The target is a Cupin 2 conserved barrel domain protein from Dethiosulfovibrio; the sequence shown may be one domain of it.

Target sequence: MKDLFVDYSGVRPRLDNGDMVQKVLARGGKLMLAETAFPKKGAVLPDHSHDHEQVTYMVKGRLLFSVEGVRREIGPGDSVYIPANAVHGARVLEDGTVAVDAFTPQREDFLE

Starting binder, a minibinder of 89 residues: MEIFPYSEAAAEAFSVATRKYMARFRQDPNARVTREEARDVVRRIARAAGVGDDKADVIFGEIVDAGLDKSEYQRAMRKIARRLGLPQR

The predicted pose of the binder on its target:
């Protein structure tokens, strides 16, 4: 049976490359939540796109976020909607930045 | 299986490619990225990361079989990003 509750302490990163740590959190059906942490400022999240709709919520720190060329600094408590196929990227403006992303449908590529 | 360390230069090259080809798809949804164009994309991103064309061509060959429509291009780019240590959100 699929677990409904995810204990954060038991989540292993799907990606950890020294500059970014990404963890898949709760997911099921058409929904997925993922967390991305950036230890050091200056990292660039390259522009990309996907069919999934996305909402980003800022937990800590600061990103210069871009969606289809519209750029805005976002910090704790801020959120961003990214439509399907919209080109988006970001630059990390503070050490220890943490964001959470919700996707629909699930990012199956995060589970590979 | 080899995953290369993050490179800001590679992230910029990846962004340039994304903007270029998504603009093509917006102008013509039936457009394709040719195999030759996709190889150039992988080589440019890899070179920016300090990775030679020989390794770039191996990565390319593992990911791209033929010319790509929009969805195929998006999926290929995600695979390229993973192989080159570039963050995806």
């Amino acid at each position: 049976m699929k677990d409904l509750f995810v204990d954060y302490s038991g989540v292993r990163p799907r990606l950890d490359n020294g500059d970014m740590v990404q963890k898949v959190l709760a997911r099921g059906g058409k929904l997925m939540l993922a967390e991305t942490a950036f230890p050091k400022k200056g990292a660039v999240l390259p522009d990309h796109s996907h069919d999934h709709e996305q909402v980003t919520y800022m937990v800590k720190g600061r990103l210069l976020f871009s969606v289809e060329g519209v750029r805005r600094e976002i910090g704790p408590g801020d959120s961003v909607y990214i439509p399907a196929n919209a080109v988006h990227g970001a630059r990390v403006l503070e050490d220890g930045t943490v964001a959470v992303d919700a996707f629909t449908p699930q990012r199956e590529d995060f589970l590979e | 299986m080899e995953i290369f360390p993050y490179s800001e230069a590679a992230a910029e090259a990846f962004s340039v490619a994304t903007r270029k080809y998504m603009a093509r798809f917006r102008q013509d949804p039936n457009a394709r990225v040719t195999r030759e164009e996709a190889r150039d994309v992988v080589r440019r991103i890899a070179r920016a990361a300090g990775v030679g064309d020989d390794k770039a061509d191996v990565i390319f060959g593992e990911i791209v079989d033929a010319g790509l429509d929009k969805s195929e291009y998006q999926r290929a780019m995600r695979k390229i990003a993973r192989r080159l240590g570039l963050p995806q959100r």

The structures and binding effects described here are all computed estimates, and only experiments could confirm them.

Is binding impaired by K70L, a swap in the binder's helix 4? Not at all; it is predicted to be enhanced, so Leu70 is carried forward. Lys70 only grazes the target's Asp51 and Asn85, and Leu70 makes just a light touch on Asn85. Elsewhere, the binder's Met22 now rests on Asn85 and its Gln74 on His50, while Tyr6 loses Asp19 and Glu8 loses both Val44 and its salt bridge with Arg91. With gains and losses this mixed, the contacts do not really explain the improvement.

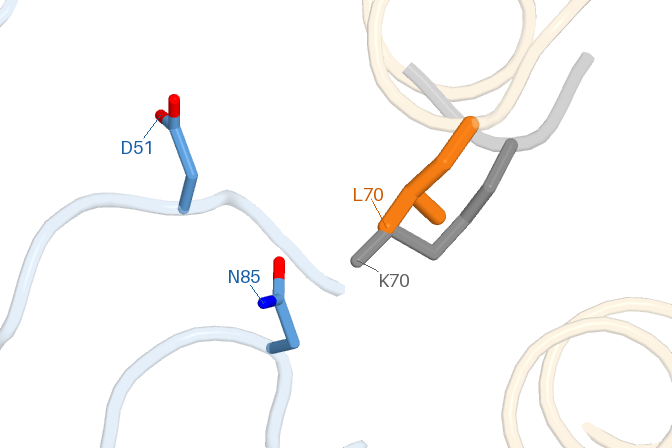
Close-up of K70L, with the old side chain in gray, the new one in orange and the target's Asp51 and Asn85 in blue. Only one of the repeated predictions is pictured each time, with dashes for its possible hydrogen bonds; the text goes by what most predictions agree on, which may be fewer bonds.

How would you classify the M22L mutant: affinity-enhancing, affinity-reducing or neutral toward the target? Affinity-reducing, by prediction, so Met22 stays. In the current lead this helix 1 residue nestles against the target's Asn85 and Val87. Leu22 manages only slight contact with Ser49 and Val87, and the binder's Thr18 also comes away from Val87. Tyr6 and Glu8 recover the contacts they lost with the previous swap, yet the mutant still ranks lower. Leucine's side chain is shorter than methionine's, which may be why it covers this patch less well.

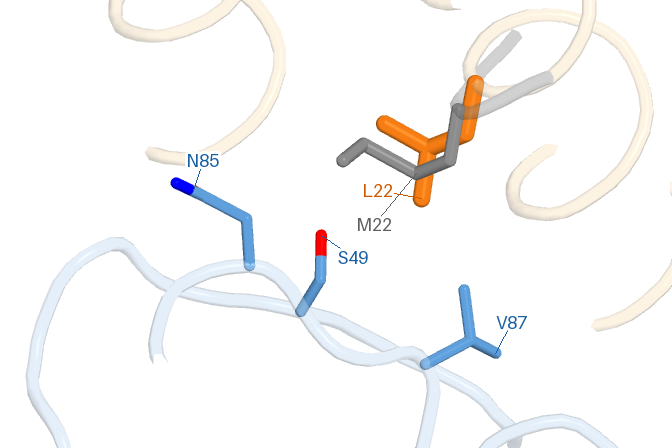
Close-up of M22L beside the target's Ser49, Asn85 and Val87.

What's the binding outcome of P87L, in the loop at the binder's C-terminal end? An improvement, according to the model, and Leu87 joins the current lead. Pro87 sits against the target's Met20, Leu45 and Pro46. Leu87 keeps Met20 and Leu45 and trades Pro46 for Asp19. Further off, the binder's Glu8 regains its salt bridge with Arg91, and the side chain of Gln74 hydrogen-bonds to the backbone of His50. A plausible reason is that leucine, larger than proline, reaches Asp19 while still covering its greasy neighbors.

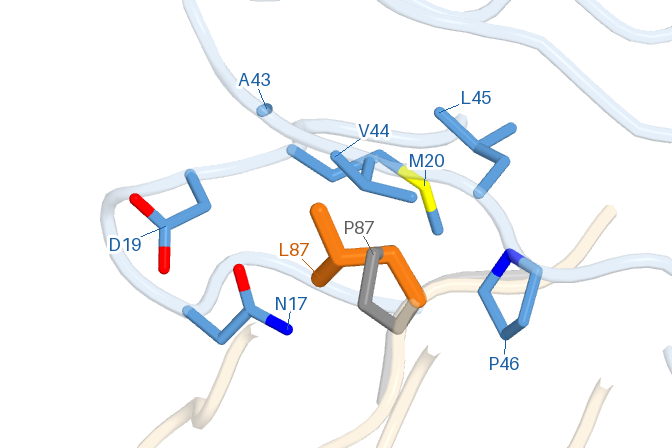
Close-up of P87L, with target residues including Asp19, Met20, Leu45 and Pro46.

Does the F14Y mutant show enhanced affinity over the current lead? No, it is predicted to be greatly diminished, and Phe14 is kept. Phe14, on helix 1, lies against the target's Pro46. With tyrosine there, the model finds no binding pose it can trust, so there are no new contacts to compare. The two side chains differ by a single hydroxyl group, which suggests that this spot beside a proline has little room or use for a polar addition.

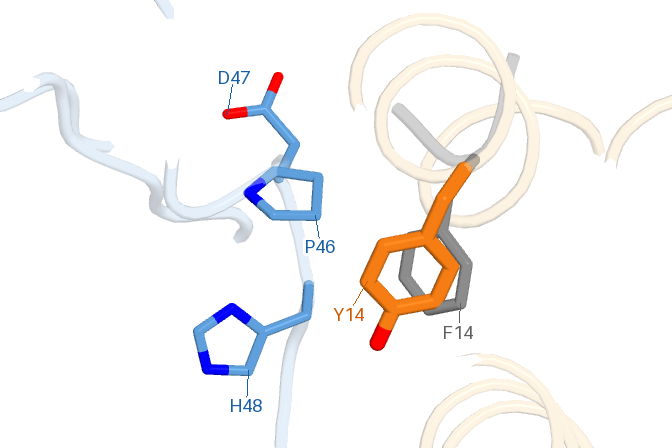
Close-up of F14Y, laid onto the earlier design's pose, near the target's Pro46, Asp47 and His48.

Can S15I be regarded as beneficial for engagement of the target? No, it is strongly detrimental in the prediction, and Ser15 remains. This helix 1 serine uses its side chain to hydrogen-bond to the backbone of the target's Asp47, and it also rests against that residue. The isoleucine mutant yields no reliable pose. Isoleucine cannot form a side-chain hydrogen bond, so losing that link to Asp47 is a likely part of the trouble.

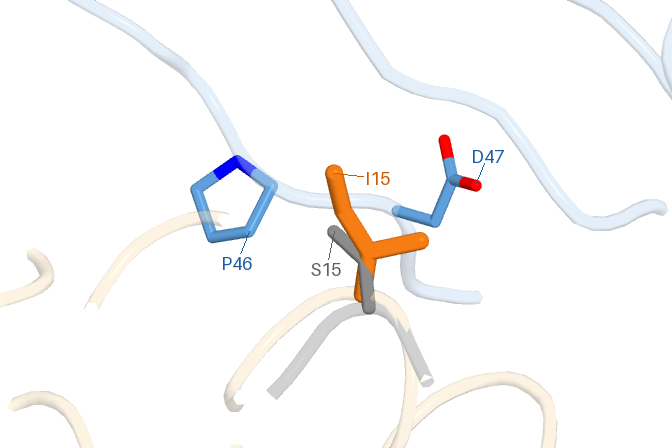
Close-up of S15I, laid onto the earlier design's pose, near the target's Pro46 and Asp47.

Would one anticipate the mutant carrying both S71L and L86I to bind the target less well than the current lead? No, the predicted binding is comparable, and neither swap is carried forward. Ser71, on helix 4, skims the target's Asp51, while Leu71 sits firmly against it. Loop residue Leu86 skims Pro46, and Ile86 settles onto it more closely. The binder's Tyr6 gains a hydrogen bond to the backbone of Val44, but Gln74 loses its own to the backbone of His50. The extra contact brings no predicted benefit, perhaps because greasy leucine gains little from a charged aspartate.

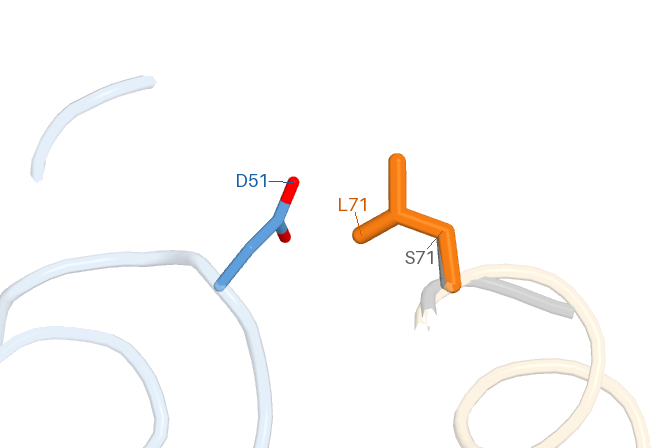
Close-up of S71L beside the target's Asp51.

Is binding impaired by R26K together with L70Y? Yes, severely impaired by the model's estimate, so the current lead keeps Arg26 and Leu70. On helix 1, Arg26 forms a salt bridge with the target's Glu68, and Lys26 forms one too. On helix 4, Leu70 merely brushes Asn85, whereas Tyr70 lies against His48 and Ser49. The whole binder also settles into a different pose. Tyrosine's bulk might push it there, but the swaps were made together, so neither can be blamed with confidence.

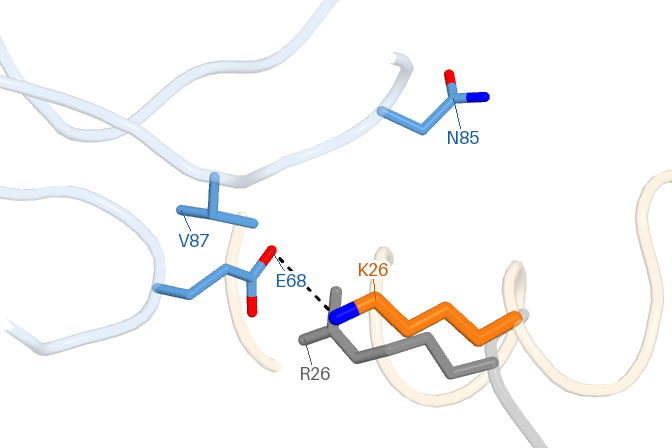
Close-up of R26K near the target's Glu68, Asn85 and Val87.

How would you classify the K20A mutant: affinity-enhancing, affinity-reducing or neutral? Affinity-reducing, as predicted, so Lys20 stays. This helix 1 residue has no steady contact with the target, either as lysine or as alanine. The recorded changes lie elsewhere: the binder's Arg82 comes close to the target's Arg14, which carries the same charge, and Gln74 loses its hydrogen bond to the backbone of His50. Both could cost a little, but nothing links them clearly to position 20, and the drop remains largely unexplained.

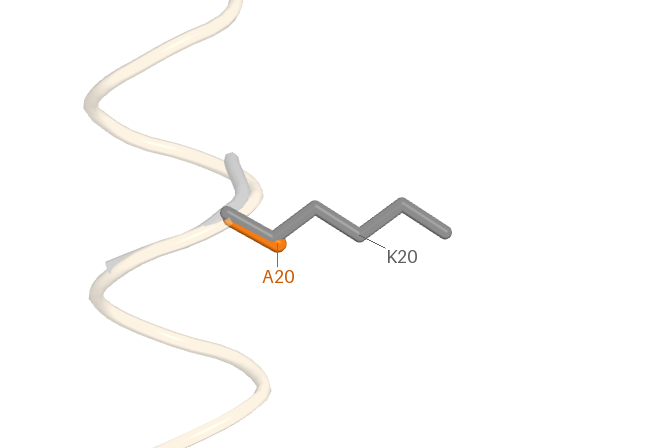
Close-up of K20A, where no target residue is close enough to be drawn.

What's the binding outcome of Y6H combined with L87H? No meaningful shift is predicted, and the current lead stands with Tyr6 and Leu87. Both positions are in loops. His6 touches the target's Asp19 and Val44 as lightly as Tyr6 does. His87 keeps Leu87's packing on Asp19, Met20 and Leu45 and adds hydrogen bonds to Asn17 and Asp19, while Gln74 loses its bond to the backbone of His50. Histidine is polar enough to earn those new bonds, though they bring no net gain in the estimate.

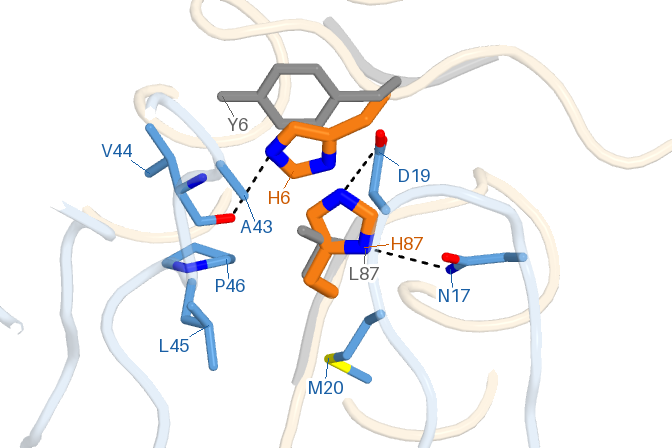
Close-up of Y6H and L87H, with target residues including Asn17, Asp19, Met20 and Leu45.

Does the S15A mutant show enhanced affinity over the current lead? No, its predicted affinity is far lower, and Ser15 is retained again. The serine's side chain bonds to the backbone of the target's Asp47; for the alanine mutant no dependable pose emerges. Alanine is smaller than serine, so excess bulk is an unlikely culprit here. What alanine shares with the isoleucine tried earlier is the lack of a hydroxyl, which points to the hydrogen bond as the feature that matters.

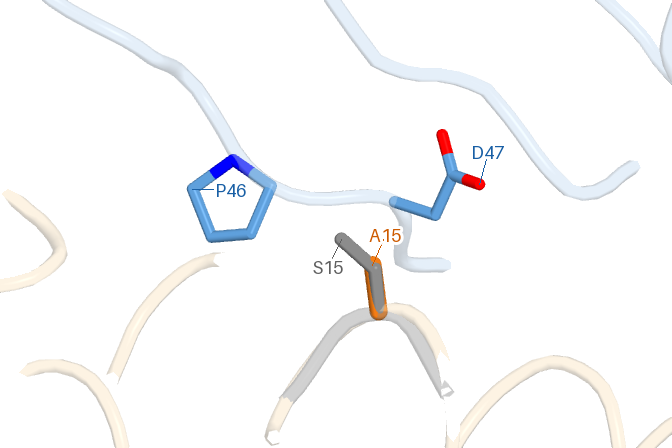
Close-up of S15A, laid onto the earlier design's pose, near the target's Pro46 and Asp47.

Can R19M be regarded as beneficial for engagement of the target? No, the model has it as strongly detrimental, and Arg19 stays. This helix 1 arginine forms a salt bridge with the target's Asp47. No trustworthy pose is found for the methionine mutant. Methionine is long but uncharged, so it cannot answer the aspartate's negative charge, and that is the simplest reading of the loss.

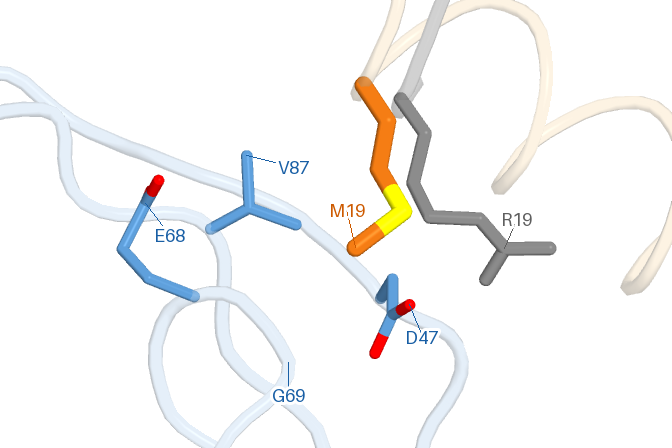
Close-up of R19M near the target's Asp47, Glu68, Gly69 and Val87.

Would one anticipate the E8F mutant to bind the target less well than the current lead? Yes, its predicted binding is much weaker, so Glu8 is kept. Near the start of the binder, on helix 1, Glu8 pairs with the target's Arg91 in a salt bridge. The phenylalanine mutant gives no pose worth trusting. An aromatic ring carries no negative charge to offer Arg91, which probably accounts for at least some of the damage.

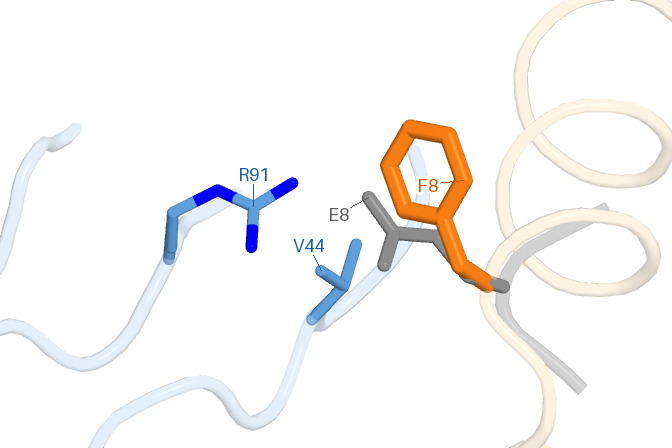
Close-up of E8F, laid onto the earlier design's pose, near the target's Val44 and Arg91.

Is binding impaired by T18Q? Yes, heavily impaired in the prediction, and Thr18 remains. On helix 1, the threonine's side chain hydrogen-bonds to the backbone of the target's Asp47 and rests on Asp47, His48 and Val87. Gln18 still lies against Asp47 and His48 but loses both the hydrogen bond and Val87. Gln74's bond to the backbone of His50 disappears as well. Glutamine is longer and more polar, so it may simply fit poorly where a compact side chain does two jobs.

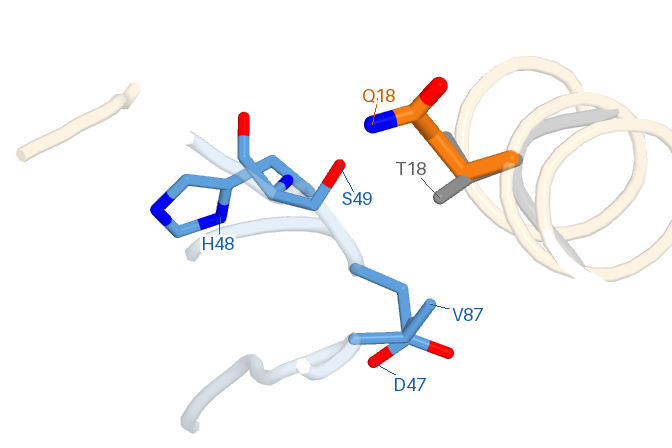
Close-up of T18Q near the target's Asp47, His48, Ser49 and Val87.

How would you classify the mutant carrying Q88L and R89M: affinity-enhancing, affinity-reducing or neutral? Affinity-enhancing, the model predicts, and both swaps enter the current lead. In the C-terminal loop, Gln88 rests on the target's His48, and Leu88 adds Pro46. Arg89 covers Thr36 and Leu45, makes a salt bridge with Asp101, and hydrogen-bonds through its backbone to His48 and Arg107. Met89 gives up the salt bridge and the Arg107 bond but adds Phe38 to its packing. Elsewhere, Tyr6 gains Asp19 and the backbone of Val44, whereas Met22 loses Asn85 and Gln74 loses the backbone of His50. Greasier side chains may suit this greasy patch, though the pair cannot be split into separate effects.

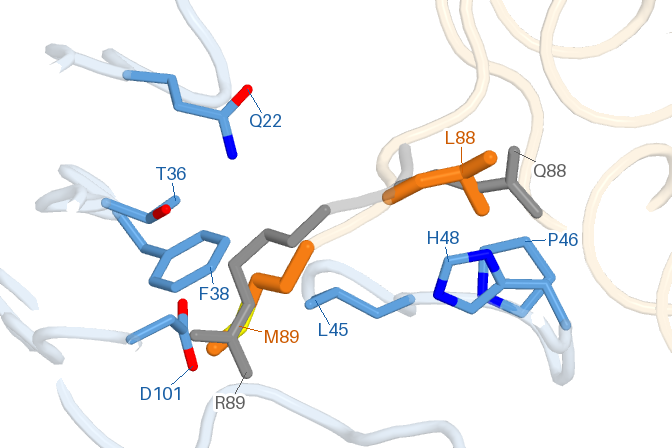
Close-up of Q88L and R89M, with target residues including Phe38, Leu45, Pro46, His48 and Asp101.

What's the binding outcome of A11Y? A reduction, by the computed estimate, so Ala11 stays. This helix 1 alanine lies against the target's Val44 and Pro46, and Tyr11 touches the same two residues. Nearby, though, Tyr6 loses Asp19 and its bond to the backbone of Val44, and Glu8 loses its packing on Val44. Gains by Met22, Gln74 and Arg82 farther away do not make up for this. Tyrosine's much greater size may crowd its neighbors.

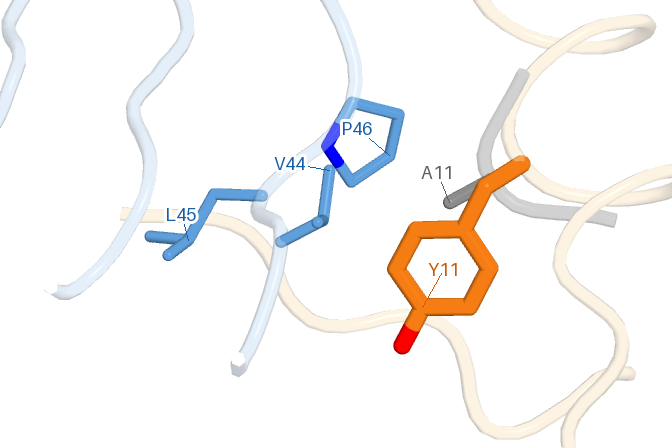
Close-up of A11Y near the target's Val44, Leu45 and Pro46.

Does the L88V mutant show enhanced affinity over the current lead? No, the two are predicted to be comparable, and Leu88 is kept. Either side chain rests on the target's Pro46 and His48. Around them contacts reshuffle: Met22 regains Asn85 and Ser71 bonds to Asp51, while Tyr6 loses Asp19 and Arg78 loses its packing on Asp109. Valine is a little smaller but just as greasy, which fits the even result.

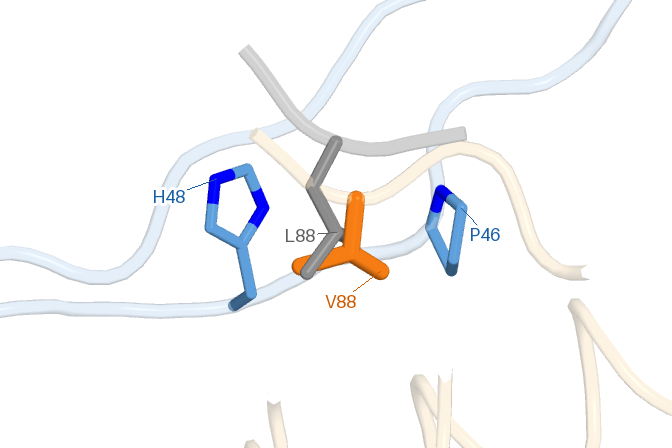
Close-up of L88V beside the target's Pro46 and His48.

Can T18N be regarded as beneficial for engagement of the target? No, it is predicted to be detrimental, and Thr18 holds its place. Asn18 keeps the side-chain hydrogen bond to the backbone of the target's Asp47 and the packing on Asp47 and His48, but loses Val87. Tyr6 also loses Asp19, and Phe14 loses His48. Asparagine lacks threonine's methyl group, a likely reason that the greasy Val87 is left uncovered.

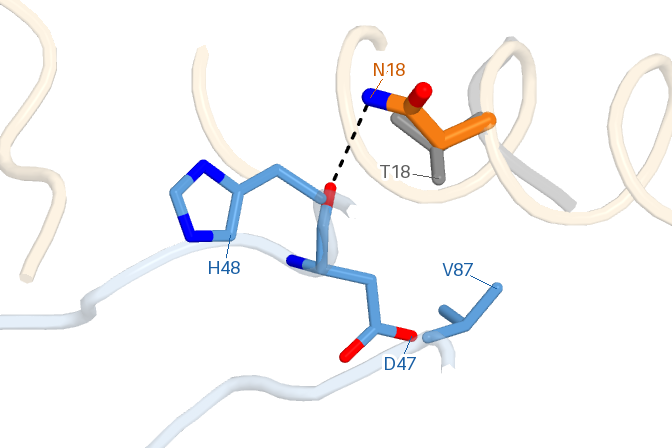
Close-up of T18N near the target's Asp47, His48 and Val87.

The best design overall is therefore the lead that carries K70L, P87L, Q88L and R89M, and it is predicted to bind far better than the starting binder.

Final binder sequence: MEIFPYSEAAAEAFSVATRKYMARFRQDPNARVTREEARDVVRRIARAAGVGDDKADVIFGEIVDAGLDLSEYQRAMRKIARRLGLLLM

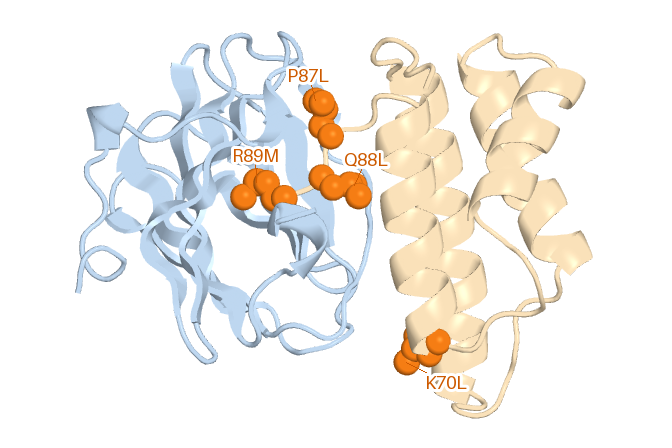
The whole final complex, with the target in pale blue, the binder in pale orange and the side chains that differ from the start as orange spheres.

What does this target want from a binder? The predictions favor a first helix left largely as it is. Position 15 calls for a serine, whose hydroxyl can reach the backbone of the target's Asp47; both replacements without one fare very badly. Position 18 favors threonine, compact enough to bond to that same backbone and greasy enough to cover Val87. Charge matters on either side: a positive arginine at 19 to meet Asp47, and a negative glutamate at 8 to meet Arg91. Position 14 prefers a plain phenylalanine near Pro46, position 11 a small alanine, and position 22 a methionine rather than a leucine. Lys20 is also better kept, though the contacts do not show why.

The C-terminal loop is where greasier side chains appear to pay. Leucine at 87 improves on proline, and histidine there, tested only alongside Y6H, does about as well. Leucine or valine serves at 88 over Pro46 and His48. Methionine at 89 covers Thr36, Phe38 and Leu45, but its benefit was seen only together with Q88L. On helix 4, leucine at 70 is favored over lysine, for reasons that remain unclear.

What the predictions advise against is removing a charge that faces an opposite one on helix 1, losing the side-chain bonds to Asp47's backbone, or forcing bulk into position 11. New contacts alone are no guarantee either, since several mutants gain some without any predicted improvement in binding.